# Fitting a two-helix minibinder to a Caulifigura coniformis protein

The target is a carboxypeptidase regulatory-like domain-containing protein from Caulifigura coniformis. Its binding site is a surface of beta strands and neighboring loops, where threonines and hydrophobic side chains lie among charged residues.

Target sequence: MSTPARSSLTAAIVLMASLTGCSGGVELNRREVRGSVTMKGEPLETGTVTLFPLGNGHVASGRIENGTFLIEQAFGPIPGDYRVEITGQKSTGKMIRVEEPGAEPREVAETKSIVPGEYNERSTLALTVGEKETVVEQSFELK

The starting binder has 63 residues and lays two helices against this surface.

Starting sequence: NAAILAAYLELYGKIIYFMIQDFRRKKKDDDDDPEAFAAFQERLQKAQDAMEEVYYALKKALQ

Predicted complex (target, then binder):
Amino acid sequence: MSTPARSSLTAAIVLMASLTGCSGGVELNRREVRGSVTMKGEPLETGTVTLFPLGNGHVASGRIENGTFLIEQAFGPIPGDYRVEITGQKSTGKMIRVEEPGAEPREVAETKSIVPGEYNERSTLALTVGEKETVVEQSFELK
Amino acid sequence: NAAILAAYLELYGKIIYFMIQDFRRKKKDDDDDPEAFAAFQERLQKAQDAMEEVYYALKKALQ
Repeated sequence: MSTPARSSLTAAIVLMASLTGCSGGVELNRREVRGSVTMKGEPLETGTVTLFPLGNGHVASGRIENGTFLIEQAFGPIPGDYRVEITGQKSTGKMIRVEEPGAEPREVAETKSIVPGEYNERSTLALTVGEKETVVEQSFELK
Repeated sequence: NAAILAAYLELYGKIIYFMIQDFRRKKKDDDDDPEAFAAFQERLQKAQDAMEEVYYALKKALQ
């Protein structure tokens, strides 16, 4: 059985690869970012830290687990200024059924969002990633 | 090879951006829907995990 879609995708990948030559091993200028997150003094059990570039850069995001987050170096930000959005939730103790188009229904722990919009949709939190550090340690104490 | 990885990572960031903005666009005002939020968080986590796995497979293939 042939798979024409795979052939087309393979051709596109080969074309892109032929343009890059043999240069390799150069770091992509990205940084690891890690730290802790608290809301009113309590560590966030689960949530997300997302960095949105204010200028040159790209979006980077990491999961909050047990009050800490990590954005691995490979997927981290390049030097620059970033707007930080933080979401966080707390388990209610119940299980709920979730249904998404194209996915089988499943049960997950019900959570309640506990981080107000001023730390995400309307966030003014910021992070500056400097040129010299390879690991950025930044904690957020939300009020 | 570095250029290919950089292009992939740029795409990765744009997909994350789109997913967050798409969820926010569909959320009305301050309405908190725990089912929708939980589904979105899981979808985002799965997408990040999958794209990161592909990144490492691509990096290995380009060695």

All structures and binding effects described here come from computational prediction, and none has been measured in a laboratory.

At the outset, helix 1 runs from the target's Phe75 across Val59, Phe52 and Thr50 to Glu85 and Glu121. Helix 2 returns past the target's Gln89, Thr48, Arg63 and Ser61 to Phe75. Each design makes one or two swaps in the template, meaning the best binder so far, and swaps carry forward only if they improve on it.

## The middle of the binder and its polar contacts

E35M is computed to be neutral. The binder's Glu35, on helix 2, only grazes the target's Arg97, and methionine brushes both that residue and Ile96. Elsewhere, the binder's Glu10 gains a hydrogen bond to the target's His58. Position 35 seems too peripheral for a hydrophobic side chain to add much, and the starting binder remains the template.

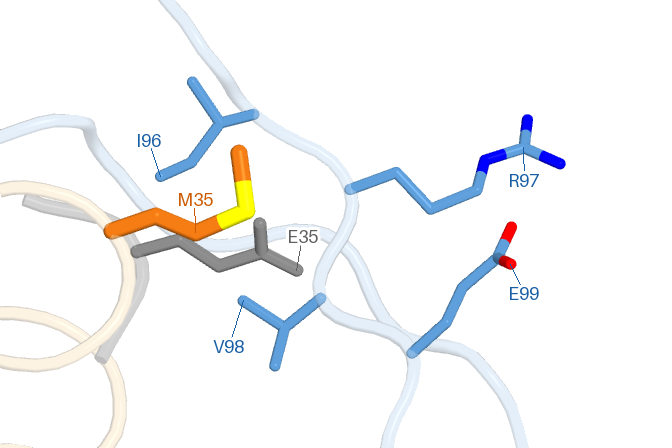
E35M beside the target's Ile96, Arg97, Val98 and Glu99, with the old side chain in gray, the new one in orange and target residues in blue. The close-ups each come from a single predicted structure, whose polar contacts are dashed; the text follows the consensus of the predictions, so the two can differ.

R24Y is expected to hurt. The binder's Arg24, on helix 1, forms a salt bridge with the target's Glu85 and rests against its Glu121. Tyrosine touches both and hydrogen-bonds to Glu85, but brings no positive charge, which is probably what this acidic patch prefers. New contacts elsewhere, including a salt bridge from the binder's Asp49 to the target's Arg63, do not make up the difference.

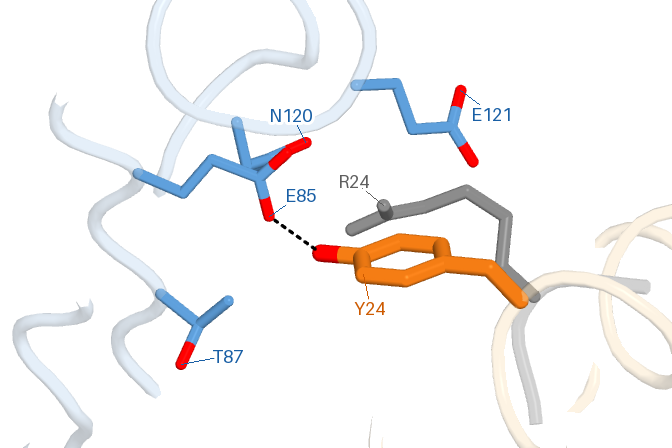
R24Y with the target's Glu85, Thr87, Asn120 and Glu121.

E42Q + E52A is computed to be strongly unfavorable. The binder's Glu42 has a salt bridge to the target's Arg106, whereas glutamine finds no lasting partner. At binder position 52, alanine still touches the target's Phe75 but offers less surface. Hydrogen bonds also vanish from the binder's Gln41 to the target's Thr48, and from its Gln48 to the target's Ser61 backbone. Helix 2 appears to loosen, though either swap could be responsible.

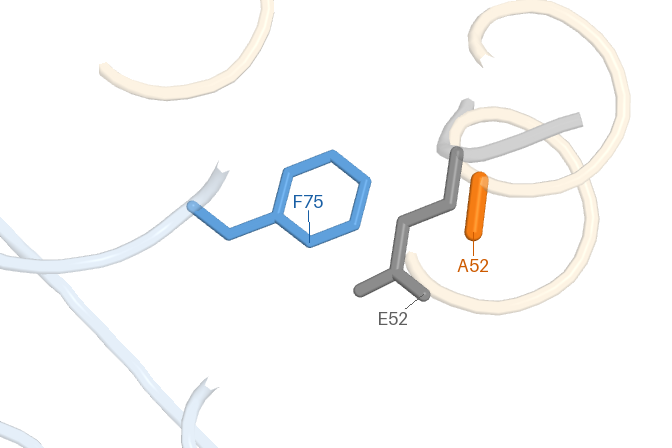
E52A next to the target's Phe75.

F37H + K46Y makes no appreciable difference to the prediction. The binder's Phe37 leans on the target's Gln89, while histidine leans on its Ser113 and the binder's Gln41 picks up the Gln89 contact. Replacing the binder's Lys46 removes a positive charge near the target's Arg106, but tyrosine makes no stable contact. Relieving an apparent repulsion does not guarantee a gain, and neither swap is kept.

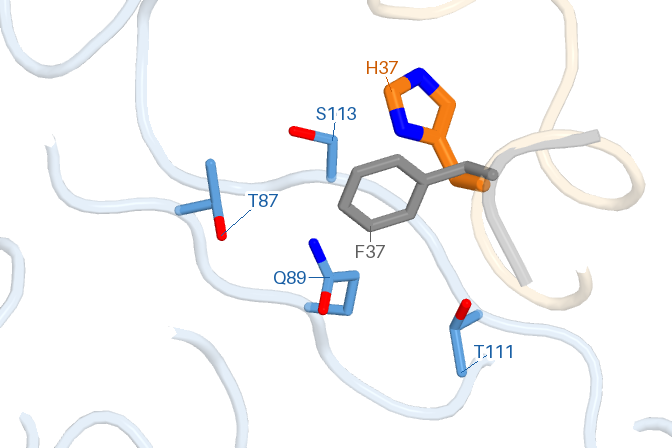
F37H among the target's Thr87, Gln89, Thr111 and Ser113.

R24G + Q48S is expected to hurt badly. The binder can no longer be placed reliably, so only the old contacts offer clues. Glycine cannot make the salt bridge to the target's Glu85 and tends to destabilize helices, while serine may be too short to reach the target's Ser61 backbone as glutamine does. The two effects cannot be separated here.

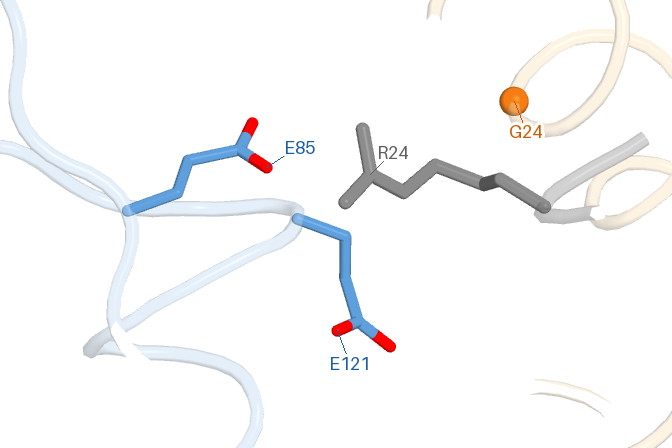
R24G with the target's Glu85 and Glu121.

## Around the target's Phe52 and Phe75

I20H is computed to be unfavorable. The binder's Ile20, on helix 1, sits against the target's Thr50 and Phe52, and histidine keeps only the threonine contact. A branched hydrocarbon probably fits this patch better than a flat, more polar ring.

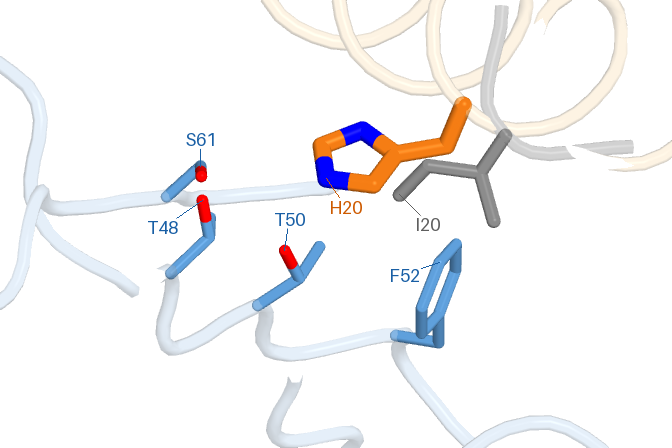
I20H near the target's Thr48, Thr50, Phe52 and Ser61.

E52D is expected to hurt severely. The binder's Glu52 lies against the target's Phe75, close to the like charge of its Glu72. With aspartate, the prediction settles on no dependable arrangement of the complex. The charge is unchanged and the side chain is one methylene shorter, so reach toward the ring may matter, as may aspartate's poorer fit in a helix.

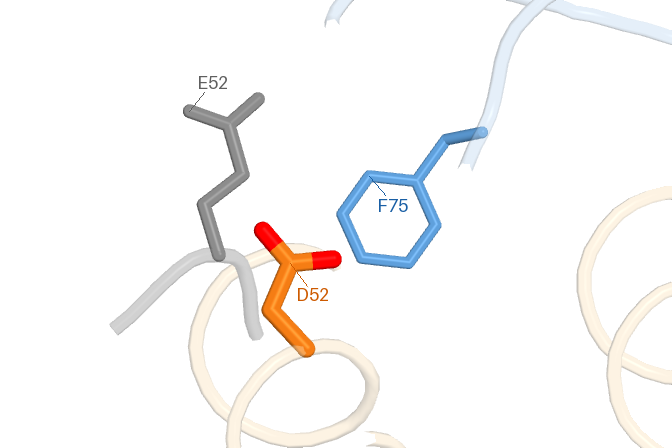
E52D beside the target's Phe75.

L5A + I20R is computed to be very unfavorable, and the binder's placement is again uncertain. Its Leu5 only skims the target's Leu28, whereas its Ile20 covers the target's Thr50 and Phe52. Given the histidine result, a long charged side chain at position 20 is the likelier cause, although L5A is not tested alone.

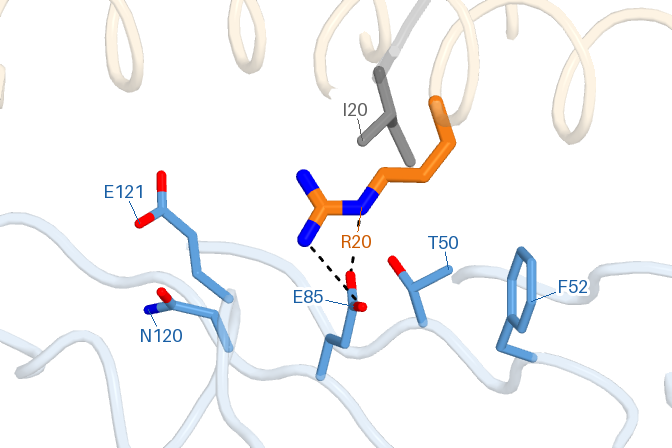
I20R with the target's Thr50, Phe52, Glu85, Asn120 and Glu121.

## Along helix 2

Q45F is computed to be favorable. The binder's Gln45 rests on the target's Arg63. Phenylalanine keeps that contact and extends to the target's Thr48, and its backbone hydrogen-bonds to Arg63. Nearby, the binder's Asp49 gains a salt bridge to the same arginine, and its Gln41 switches hydrogen-bond partners from the target's Thr48 to Gln89. The ring plausibly covers the threonine's methyl group and the arginine's hydrocarbon stem better than an amide can. This design becomes the template.

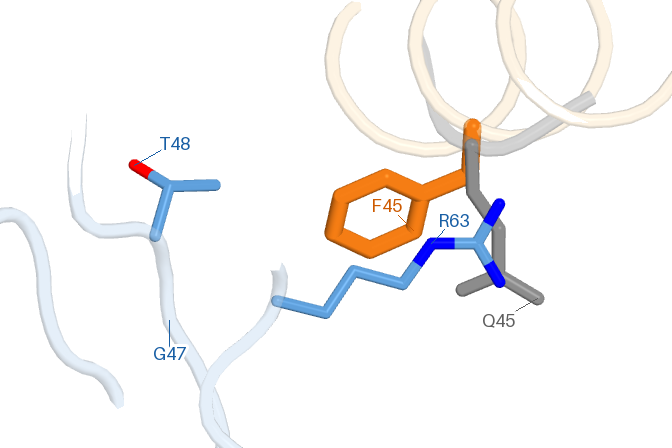
Q45F with the target's Gly47, Thr48 and Arg63.

On the new template, E35K + E52I is computed to be neutral. The binder's Lys35 makes fuller contact with the target's Ile96 than glutamate does. Its Ile52 keeps the contact with the target's Phe75 and removes the charge near the target's Glu72, against which the binder's Tyr56 now settles. Unless the swaps offset each other, position 52 does not need an acid. Neither is carried forward.

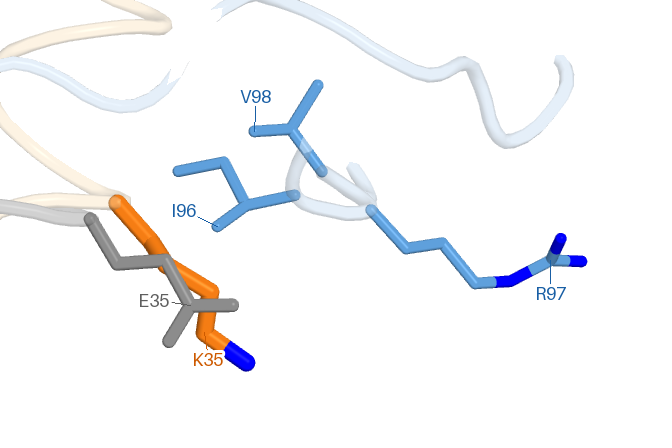
E35K alongside the target's Ile96, Arg97 and Val98.

A38K + Q48N is expected to hurt considerably. The binder's Ala38 has no regular partner, and lysine just grazes the target's Thr111. At binder position 48, the shorter asparagine loses the hydrogen bond to the target's Ser61 backbone, and the whole binder shifts. A need for glutamine's reach would also fit the earlier serine design, but both include a second swap.

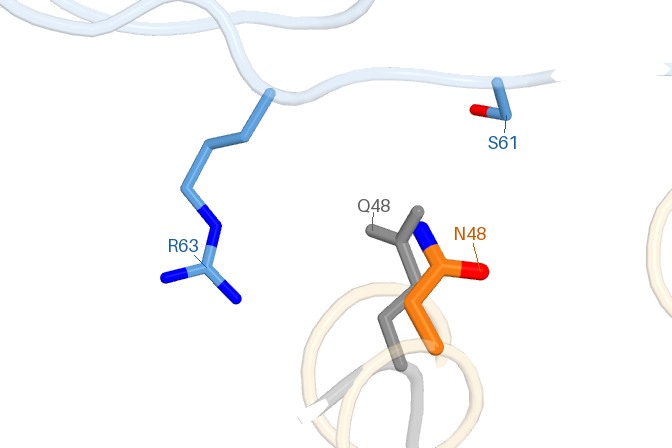
Q48N near the target's Ser61 and Arg63.

## The start of helix 1 and the middle of helix 2

L9F is computed to be strongly unfavorable. The binder's Leu9 nestles against the target's Arg30 and Phe75, and phenylalanine touches these plus His58. The binder's Ile16 and Tyr55 also gain contacts, with the target's Ser61 and Glu27. However, its Glu10, Tyr17 and Ile20 lose touch with the target's His58, Val59 and Phe52, respectively. The larger ring seems to disturb the seating of helix 1 well beyond the swap itself.

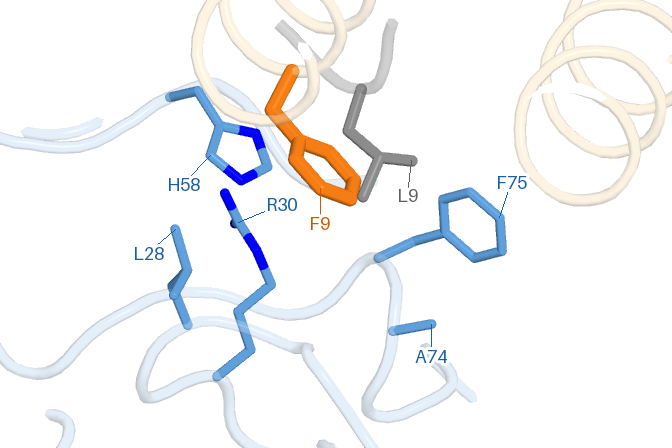
L9F among the target's Leu28, Arg30, His58, Ala74 and Phe75.

F45Y + D49W is expected to hurt. The binder's Tyr45 still meets the target's Arg63, but loses the backbone hydrogen bond to it and the contact with the target's Thr48, to which the binder's Gln41 returns. Tryptophan at binder position 49 gives up the Arg63 salt bridge and finds nothing lasting in exchange. Weaker engagement of this patch is a reasonable explanation, though the tyrosine hydroxyl cannot be singled out.

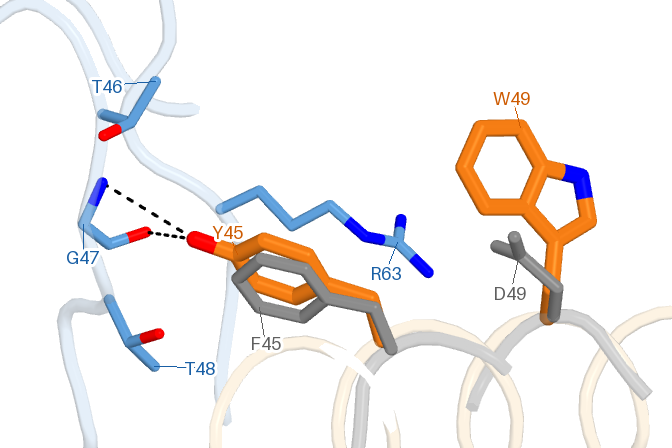
F45Y + D49W with the target's Thr46, Gly47, Thr48 and Arg63.

E10Q + F45I is computed to be unfavorable. At binder position 10, glutamine touches the target's His58 just as glutamate does. At position 45, isoleucine stays against the target's Arg63 but loses its Thr48 and the backbone hydrogen bond, and the binder's Gln41 lets go of the target's Gln89. These losses echo those with tyrosine, suggesting that phenylalanine's shape matters beyond its hydrophobicity.

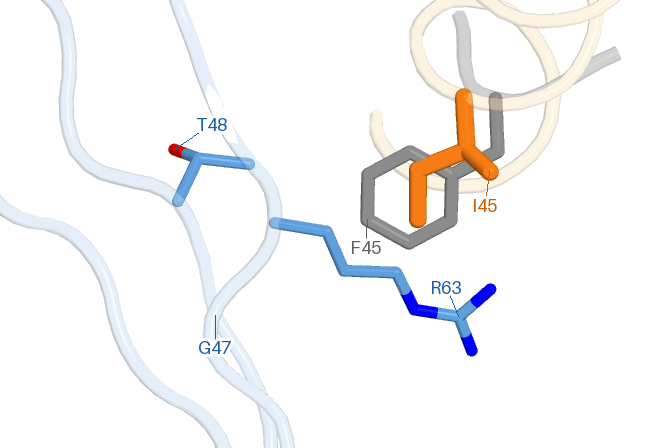
F45I beside the target's Gly47, Thr48 and Arg63.

## Toward either end of helix 2

E52Q is expected neither to help nor to hurt. The binder's Gln52 keeps the contact with the target's Phe75 and removes the like charge near its Glu72. With isoleucine also tolerated, and the alanine and aspartate designs faring badly on the earlier template, enough nonpolar surface toward the ring seems to matter more than charge. The template keeps glutamate.

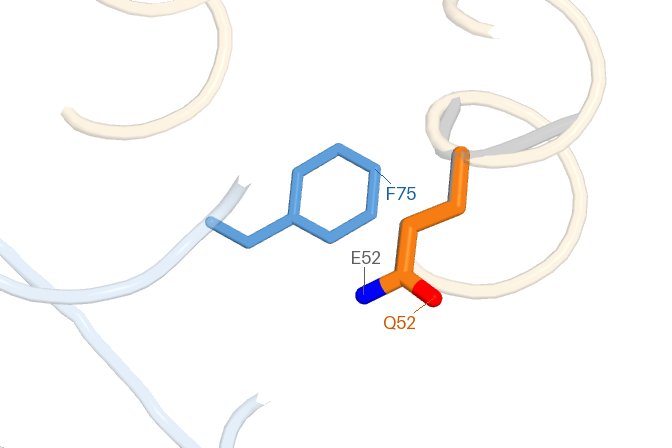
E52Q next to the target's Phe75, with the old binder laid onto the new pose.

P34N + F37M is expected to help. The binder's Pro34 hardly reaches the target's Thr111, whereas asparagine lies against the target's Lys112 and hydrogen-bonds to its Ser113 backbone. At binder position 37, methionine trades phenylalanine's firmer contact with the target's Gln89 for light contact with Gln89 and Ser113. The binder's Gln41 gains a hydrogen bond to the target's Thr46. Among like charges, the binder's Arg24 is no longer close to the target's Arg83, while its Glu42 nears the target's Glu100. The new hold on the strand backbone may explain the gain, but neither swap is isolated, and both are kept.

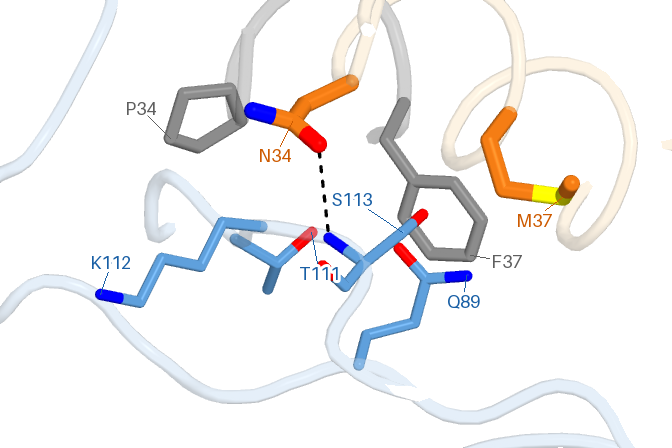
P34N + F37M with the target's Gln89, Thr111, Lys112 and Ser113.

## The whole interface

The best design carries P34N + F37M + Q45F and is computed to be far more favorable than the starting binder, with a confidently predicted interface.

Final sequence: NAAILAAYLELYGKIIYFMIQDFRRKKKDDDDDNEAMAAFQERLFKAQDAMEEVYYALKKALQ

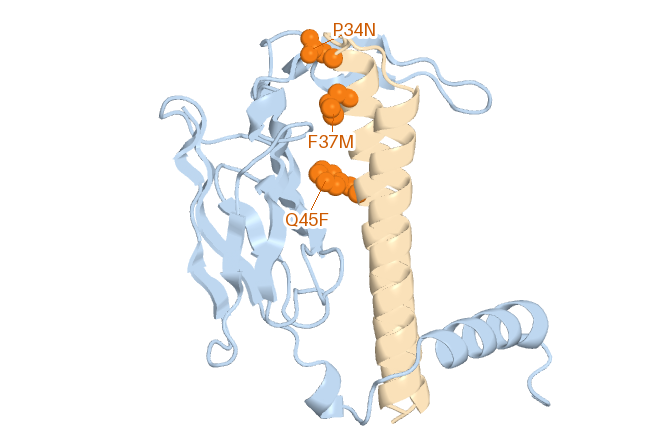
The final complex, with the target in pale blue, the binder in pale orange and the side chains changed by P34N + F37M + Q45F as orange spheres.

On helix 1, the predictions favor aliphatic side chains of moderate size: Leu9 against the target's Arg30 and Phe75, and Ile20 against its Thr50 and Phe52. They also favor a positive Arg24 facing the target's Glu85. The binder's Tyr12, Ile16 and Tyr17, with Tyr55 and Tyr56 on helix 2, fill out the hydrophobic interface, though no swap tests them.

On helix 2, the clearest predicted gain is Phe45 over the target's Thr48 and Arg63. Binder position 52 accepts glutamate, glutamine and probably isoleucine against the target's Phe75. Paired swaps give more tentative support to Asn34 together with Met37, to Gln48 reaching the target's Ser61 backbone, and to acids at binder positions 42 and 49 facing the target's Arg106 and Arg63. The predictions argue against a bulky ring at binder position 9, polar or charged residues at 20, loss of the positive charge at 24, and short side chains at 48 or 52.